Scientist: The target is a heterokaryon incompatibility domain-containing protein from leotiomyceta, possibly just one domain of it.

Target sequence: MWLLSTNPDGSFSLTDFIGDAIPSYAILSHTWAADNQELTFQDLKNGLGFGKEGYGKIQFCSEQAERDGLRYFWVDSCCIDKSNSAELQTAINSMFRWYQNAAKCYVYLSDVSTGKHS

Starting nanobody, numbered sequentially along the chain: QVQLQESGGGLVQPGGSLRLSCAASGLTSSLISMGWFRQAPGKEREFVAMISIRGDGTDYADSVKGRFTISRDNGKNTVYLQMDSLKPEDTAVYYCAARLAERPSGNTLVWKFSWGQGTQVTVSS

Folding the sequences together gives this model.
């Protein structure tokens, strides 16, 4: 399970946690829709995505997790390598369990929250 | 570990063009993308453009799409920002930015920024 964390310089880290080593984490709940504005695993790998609206979702989740004392958080758009069919299948089969095991669940409503500020 | 050297800033009239360049040196093995951010007086630093070094693709802020073009030299860690149809609103210090991907442990990926010193771009009649 890949989990995001924020570094002191505001950059992001991804860590792959396996088995019983999975730390306490927050999870972001949002509309599951494929669009070109979601921040993806490939964007992080390529060092891109700063112009996407989905970057604001990651910043939102980071800020809420910090407020709640959680170092780690999960976002489906960038914590799943969708180009890897085995990983995607594992995520589909595990997703309800990952939502159940989260310490916090944040809701991001893009149609209510207007886009990029700052 | 990575040093960024910017050049090409200056004063230009509205509608004019400038070309910025940035060369990365030092420990560039972790370098995955390079690009530009800008900061106008009294404003926050904002994204302009980014190009992948290790993969494919470019990324632009909406405010510069169609006017600015980012490119790179093949086999070199040098990127260029071609700025056309410049407006007074483009006046800022332009910072070269490098994205570094590090693997401090077998199961952890870290993405960091390295920043240049900045070059002034002024668009005024």
């Amino acid at each position: 399970m890949w989990l995001l964390s924020t570094n002191p310089d505001g950059s992001f880290s991804l860590t792959d946690f396996i088995g019983d080593a999975i730390p306490s984490y927050a999870i972001l709940s949002h509309t599951w829709a494929a669009d070109n504005q979601e921040l993806t695993f490939q964007d992080l790998k390529n060092g891109l995505g700063f112009g996407k609206e989905g970057y604001g979702k990651i910043q939102f989740c980071s800020e809420q997790a910090e407020r709640d004392g959680l170092r780690y958080f999960w976002v489906d758009s960038c914590c799943i390598d969708k180009s890897n069919s085995a990983e995607l299948q594992t995520a589909i089969n595990s997703m309800f369990r990952w939502y159940q095991n989260a310490a916090k669940c944040y809701v991001y409503l893009s149609d209510v929250s207007t886009g990029k500020h700052s | 570990q990575v040093q960024l050297q910017e050049s090409g800033g200056g004063l230009v009239q509205p509608g004019g063009s400038l070309r910025l360049s940035c060369a990365a040196s030092g420990l560039t093995s972790s370098l995955i993308s390079m690009g530009w951010f800008r900061q106008a007086p009294g404003k926050e630093r904002e994204f302009v453009a980014m190009i992948s070094i290790r993969g494919d693709g470019t990324d632009y802020a909406d405010s510069v799409k169609g006017r600015f073009t980012i490119s790179r030299d093949n086999g070199k860690n040098t990127v260029y920002l071609q700025m056309d149809s410049l407006k007074p609103e483009d006046t800022a210090v332009y910072y070269c930015a490098a994205r570094l991907a590090e693997r401090p442990s077998g199961n952890t990926l870290v993405w960091k920024f390295s920043w240049g010193q900045g070059t002034q771009v002024t668009v005024s009649s």

Colleague: All structures and effects of mutations here come from computer predictions, not measurements.

Scientist: What does S52K do? The nanobody's Ser52, in CDR2, only grazes target Asn46 and Leu48.

Colleague: Computed binding goes down, and the complex can't be placed reliably. A long, charged side chain may be hard to fit here.

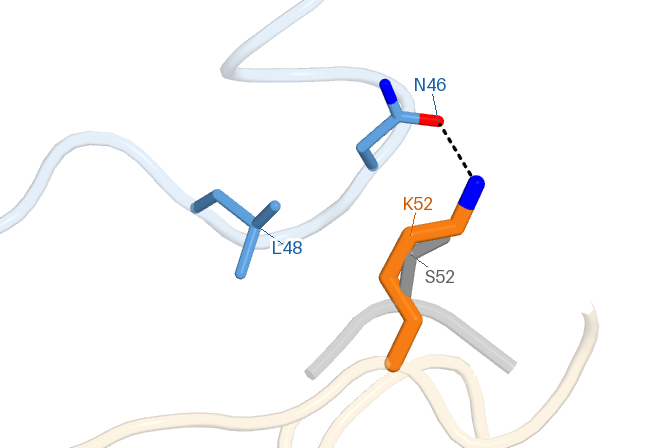
S52K near target Asn46 and Leu48, with the old side chain gray, the new one orange and target residues blue. Dashes in these pictures mark polar contacts in a single prediction; the text counts only contacts that most of the models share.

Scientist: And V110H? Val110 in CDR3 lies loosely against target Asn7, Phe12 and Ser13.

Colleague: Computed binding goes up, so this becomes the running best. His110 hydrogen-bonds to target Asn7 and Ser11, although the nanobody's Trp111 loses contact with Ser13. This polar patch probably favors a side chain that can hydrogen-bond, which valine's cannot.

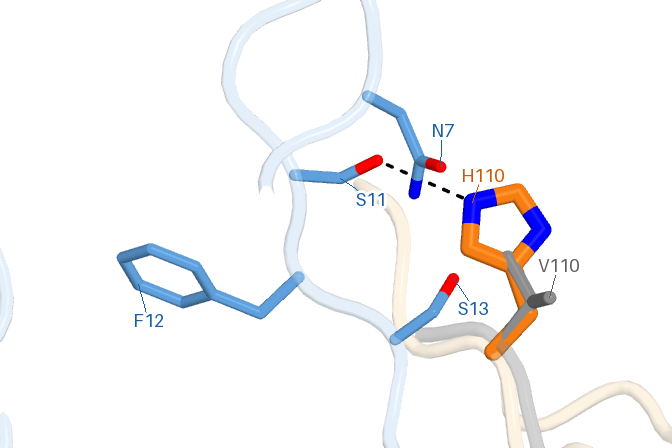
V110H with target Asn7, Ser11, Phe12 and Ser13.

Scientist: With His110 kept, what about D59I? Asp59 in CDR2 hydrogen-bonds to the backbone of target Gly49, Phe50 and Gly51.

Colleague: Computed binding drops sharply, leaving no trustworthy arrangement. A carboxylate can accept hydrogen bonds from a loop's exposed backbone amides and a hydrocarbon cannot, so an anchor is likely lost.

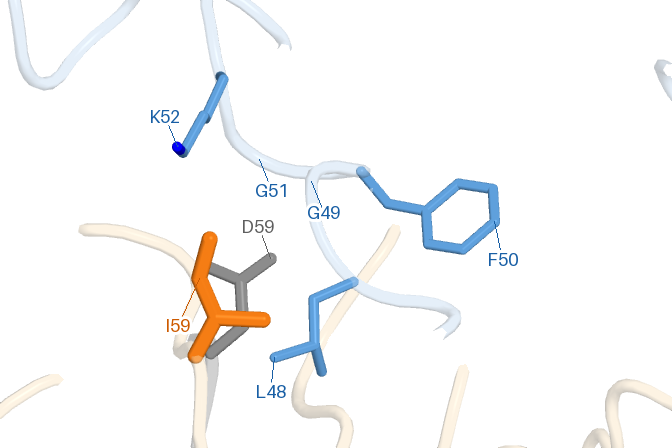
D59I beside the target loop from Leu48 to Lys52.

Scientist: How does M50L+W111E fare? Met50 in CDR2 rests on target Leu48 and Phe50. Trp111 in CDR3 touches Leu14, Leu44 and Lys45, and hydrogen-bonds to the backbones of Phe12 and Leu44.

Colleague: Computed binding goes down. Leu50 retains only Phe50, and Glu111 has just a backbone hydrogen bond to Ser11, which His110 releases. A charge among the target's leucines seems unfavorable, but either mutation could be responsible.

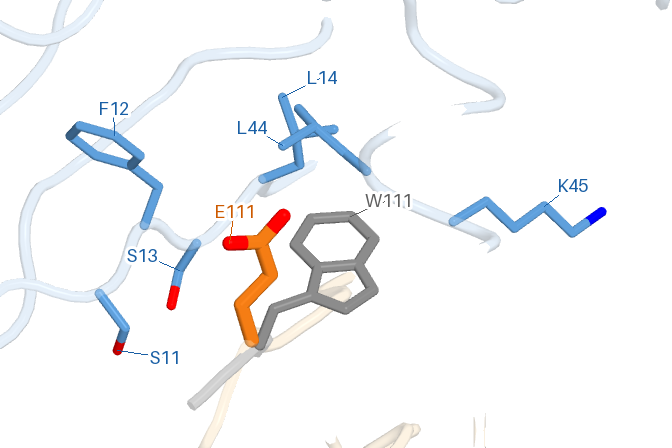
W111E with target Ser11 to Leu14, Leu44 and Lys45.

Scientist: What about S52E, at the serine that skims target Asn46 and Leu48?

Colleague: It lowers computed binding. Glu52 touches both and hydrogen-bonds to Asn46, but the nanobody's Ile32 and Ser33 lose their hold on target Gly47. Since lysine also loses, a longer side chain of either charge may disturb how this loop seats.

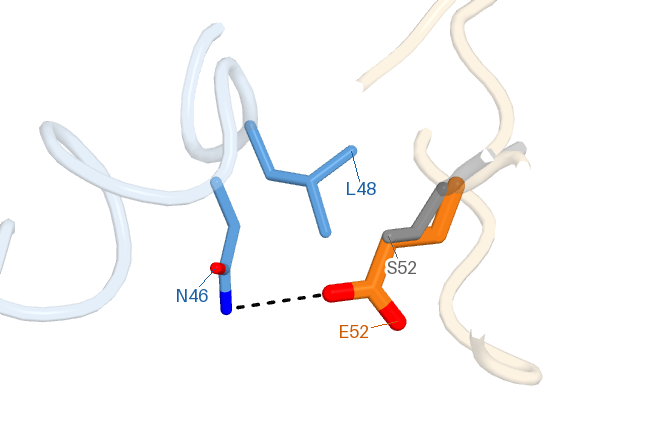
S52E with target Asn46 and Leu48.

Scientist: Next is S33R. Ser33 in CDR1 sits against target Gly47 and hydrogen-bonds to its backbone.

Colleague: There is a large fall in computed binding, and the binding mode becomes uncertain. Serine lies close to the target's main chain, where arginine probably has no room.

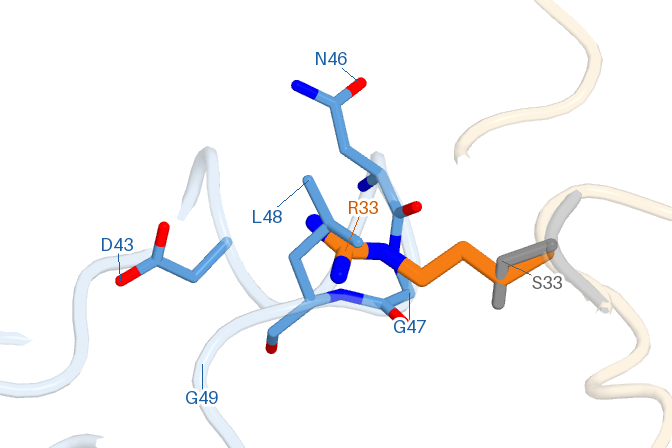
S33R laid onto the earlier design's pose, with target Asp43 and Asn46 to Gly49.

Scientist: And G57Q? Gly57 in CDR2 hardly reaches target Leu48.

Colleague: Computed binding stays about level, so the running best stands. Gln57 hydrogen-bonds to target Asn46. There seems to be room for a side chain, but an exposed hydrogen bond may offer little over one to water.

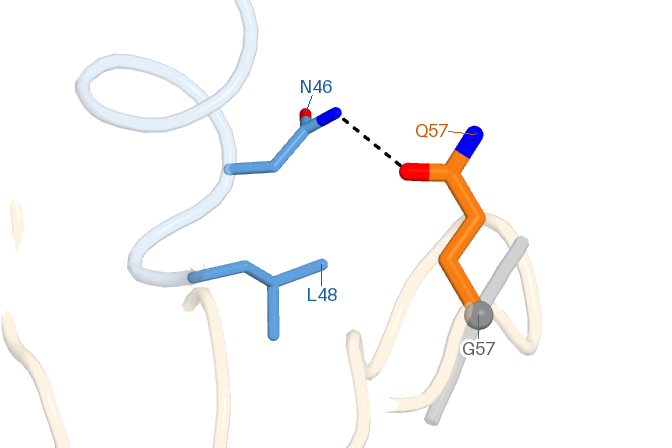
G57Q with target Asn46 and Leu48.

Scientist: What does S33Y do, replacing the serine against target Gly47?

Colleague: Computed binding goes down steeply, with no dependable placement. Tyrosine has a hydroxyl, but at the far end of a ring. Taken with arginine, this suggests that size is the problem.

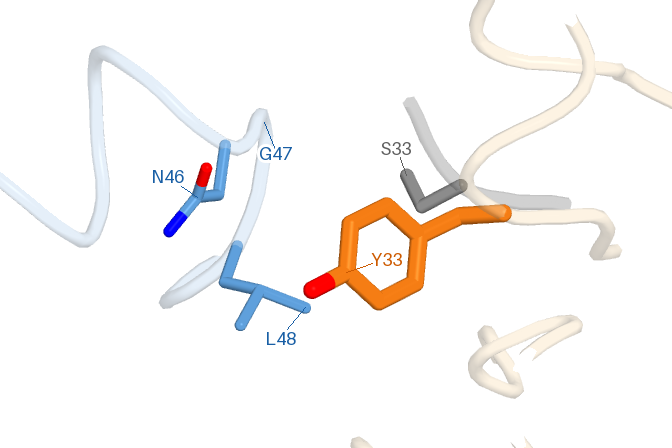
S33Y with target Asn46, Gly47 and Leu48.

Scientist: What about F113V? Phe113 in CDR3 leans on target Phe50.

Colleague: That brings computed binding down. Val113 makes no lasting contact, and His110 trades target Ser11 for Ser13. Valine is probably too short to replace the ring.

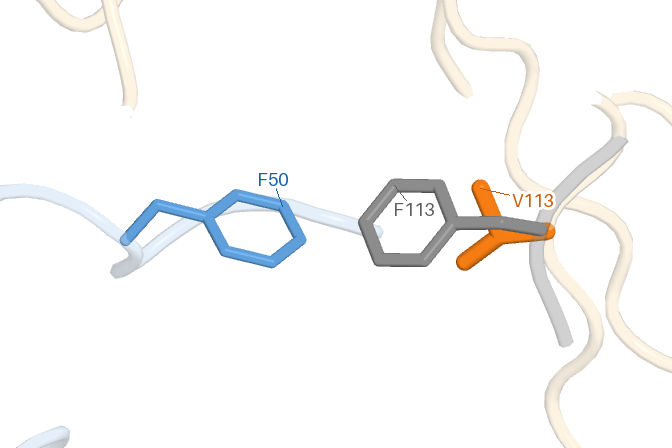
F113V with target Phe50.

Scientist: And F113Y, adding a hydroxyl to that ring beside target Phe50?

Colleague: Computed binding goes down here too. Tyr113 still touches Phe50, while His110 loses its bond to Ser11. The hydroxyl may be awkward to accommodate, though the contacts don't clearly explain the loss.

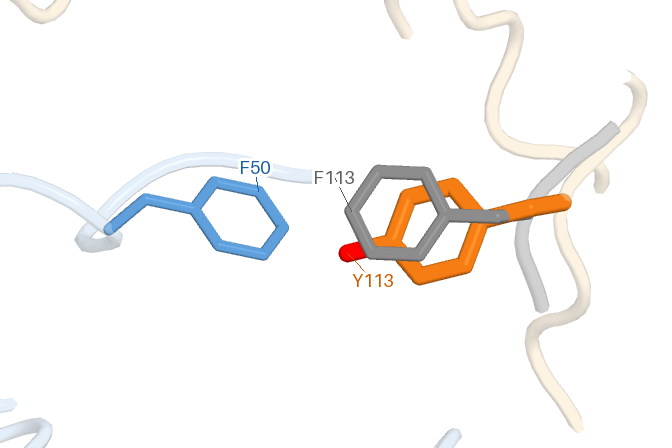
F113Y with target Phe50.

Scientist: Now S33R+H110V. Ser33 holds target Gly47, and His110 bonds to Asn7 and Ser11.

Colleague: Computed binding falls a long way, and the model settles on no convincing complex. S33R does that alone, so this says little about restoring valine.

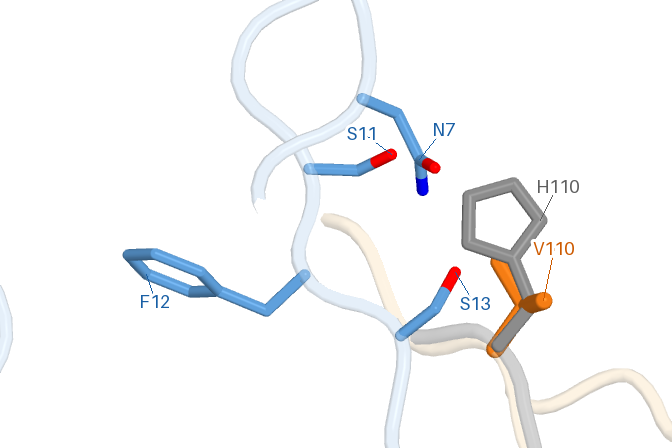
H110V with target Asn7, Ser11, Phe12 and Ser13.

Scientist: How about K112Q? Lys112 in CDR3 just brushes target Ser11.

Colleague: The result is lower computed binding. Gln112 only grazes target Asp9, His110 loses its bonds to Asn7 and Ser11, and Ile32 leaves Gly47. Lysine may help indirectly by keeping its neighbors positioned.

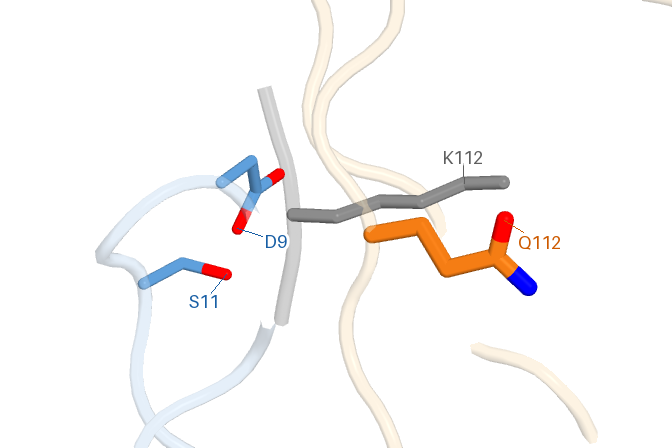
K112Q with target Asp9 and Ser11.

Scientist: What happens with R54S+N107R? Arg54 in CDR2 has no consistent target contact, and Asn107 in CDR3 pairs backbone to backbone with target Asp16.

Colleague: Computed binding goes down. Ser54 stays unengaged, while Arg107 keeps the pairing, forms a salt bridge with Asp16 and touches Ile18. However, the nanobody's Trp111 loses its backbone bond to Phe12, His110 releases Ser11 and Ile32 leaves Gly47. Those losses may outweigh the salt bridge, though neither mutation can be singled out.

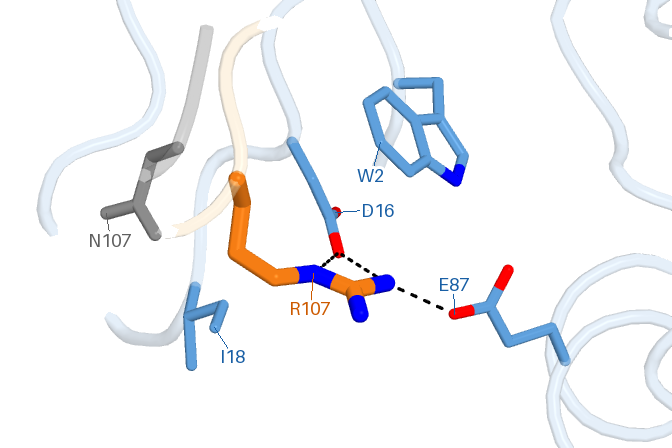
N107R with target Trp2, Asp16, Ile18 and Glu87.

Scientist: And D59Y+L109S? Asp59 grips the target backbone from Gly49 to Gly51. Leu109 in CDR3 touches Trp2 and pairs with the backbone of Leu14.

Colleague: Computed binding plunges, and no reliable geometry emerges. Losing the carboxylate could be enough, judging by D59I, but serine also gives up a hydrophobic side chain beside Trp2.

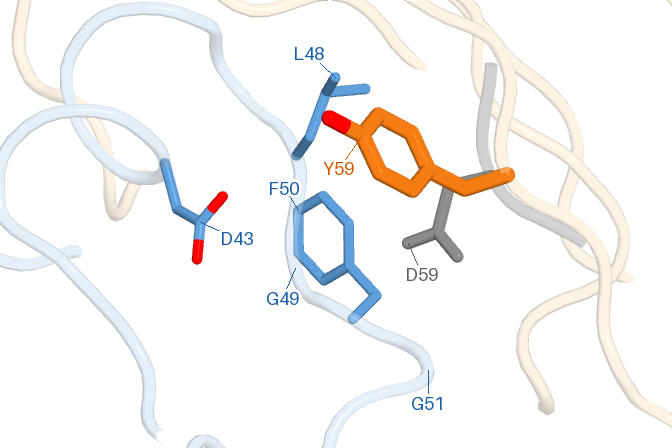
D59Y laid onto the earlier design's pose, with target Asp43 and Leu48 to Gly51.

Scientist: What about N107D, where the asparagine's backbone pairs with target Asp16?

Colleague: Down goes computed binding, with the nanobody's placement left in doubt. Repulsion between the two aspartates is plausible, although the arginine variant gives no evidence that a positive charge helps.

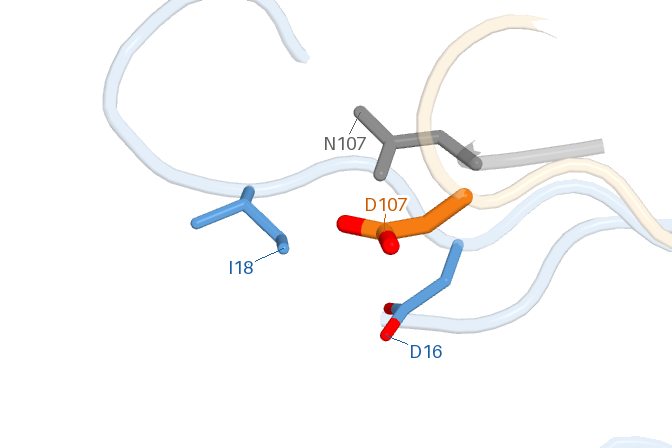
N107D with target Asp16 and Ile18.

Scientist: What does W111F do? Trp111 contacts target Leu14, Leu44 and Lys45, with hydrogen bonds to the backbones of Phe12 and Leu44.

Colleague: Computed binding goes up by a large margin, making this the running best. Phe111 keeps the backbone pairing with Phe12 and touches Leu44. The side chain's other contacts go, as does the one between the nanobody's Leu109 and target Trp2, so contacts alone don't explain the gain. Perhaps a smaller, wholly nonpolar ring fits more comfortably.

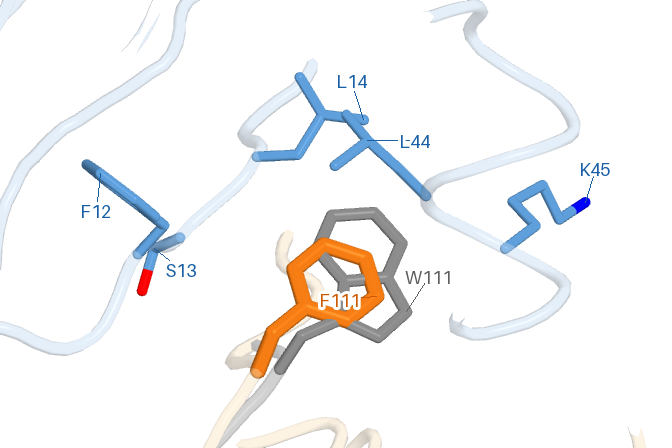
W111F with target Phe12, Ser13, Leu14, Leu44 and Lys45.

Scientist: Building on His110 and Phe111, what about G57L+L109I? Gly57 is scarcely in contact with target Leu48, and Leu109 now has only its backbone bond to Leu14.

Colleague: Computed binding rises, and both mutations join the running best. Leu57 nestles against Leu48, and Ile109 reaches Trp2 while keeping the backbone bond. The nanobody's Phe111 gains Leu14 and Arg99 gains Gly47, though Ser52 lets go of Asn46 and Leu48. Better hydrophobic packing is a likely reason, but the credit can't be divided.

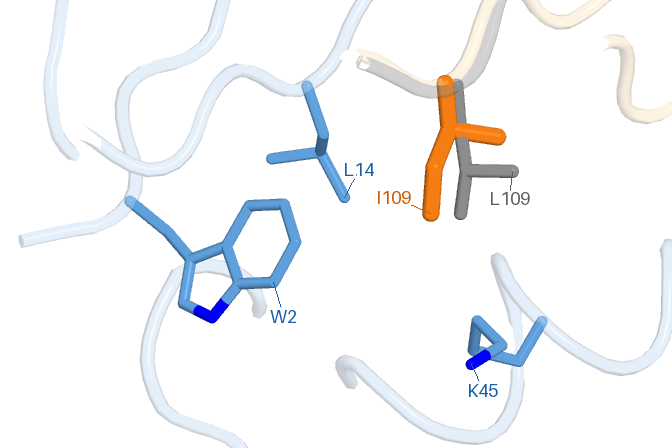
L109I with target Trp2, Leu14 and Lys45.

Scientist: And I32V+F113I? Ile32 in CDR1 lies against target Asn46 and Gly47, and Phe113 against Phe50.

Colleague: Computed binding goes down heavily. Val32 keeps only Asn46, and Ile113 has no persistent contact. That resembles F113V and again suggests the ring matters, although shortening Ile32 may contribute.

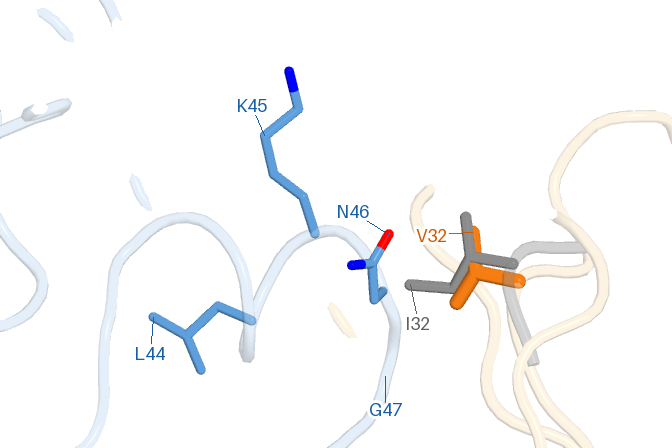
I32V with target Leu44, Lys45, Asn46 and Gly47.

Scientist: Which design comes out best overall?

Colleague: The one carrying G57L+L109I+V110H+W111F. Its computed binding is far above the start's, and its interface is predicted with confidence.

Final sequence: QVQLQESGGGLVQPGGSLRLSCAASGLTSSLISMGWFRQAPGKEREFVAMISIRGDLTDYADSVKGRFTISRDNGKNTVYLQMDSLKPEDTAVYYCAARLAERPSGNTIHFKFSWGQGTQVTVSS

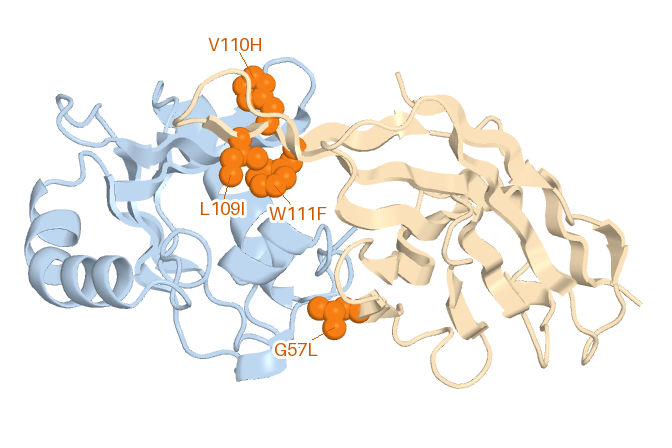
The final complex, with the target pale blue, the nanobody pale orange and side chains that differ from the start as orange spheres.

Scientist: So what does this target want from a binder?

Colleague: The predictions favor holding two regions. One is the target strand from Ser11 to Asp16, where the nanobody's Asn107, Ile109 and Phe111 pair with the backbone and Thr108 hydrogen-bonds to Thr15. The preferred side chains are neutral asparagine at 107, a hydrophobic one at 109 against Trp2, and phenylalanine over tryptophan at 111 against Leu14 and Leu44. Position 110 favors histidine, whose partner in the final design is Ser13, and 112 favors lysine over glutamine.

The other is the target stretch from Asn46 to Gly51. It favors small serines at nanobody positions 33 and 52, Asp59 for backbone hydrogen bonding, and possibly Ile32 against Gly47 and Leu57 against Leu48. Target Phe50 is surrounded by the nanobody's Phe37, Phe47, Met50, Arg99 and Phe113, with plain phenylalanine preferred at 113.

The predictions argue against bulk at 33, long charged side chains at 52, losing the carboxylate at 59, and an acid at 107 or probably 111. A new hydrogen bond or salt bridge is not expected to help if existing contacts are lost along the way.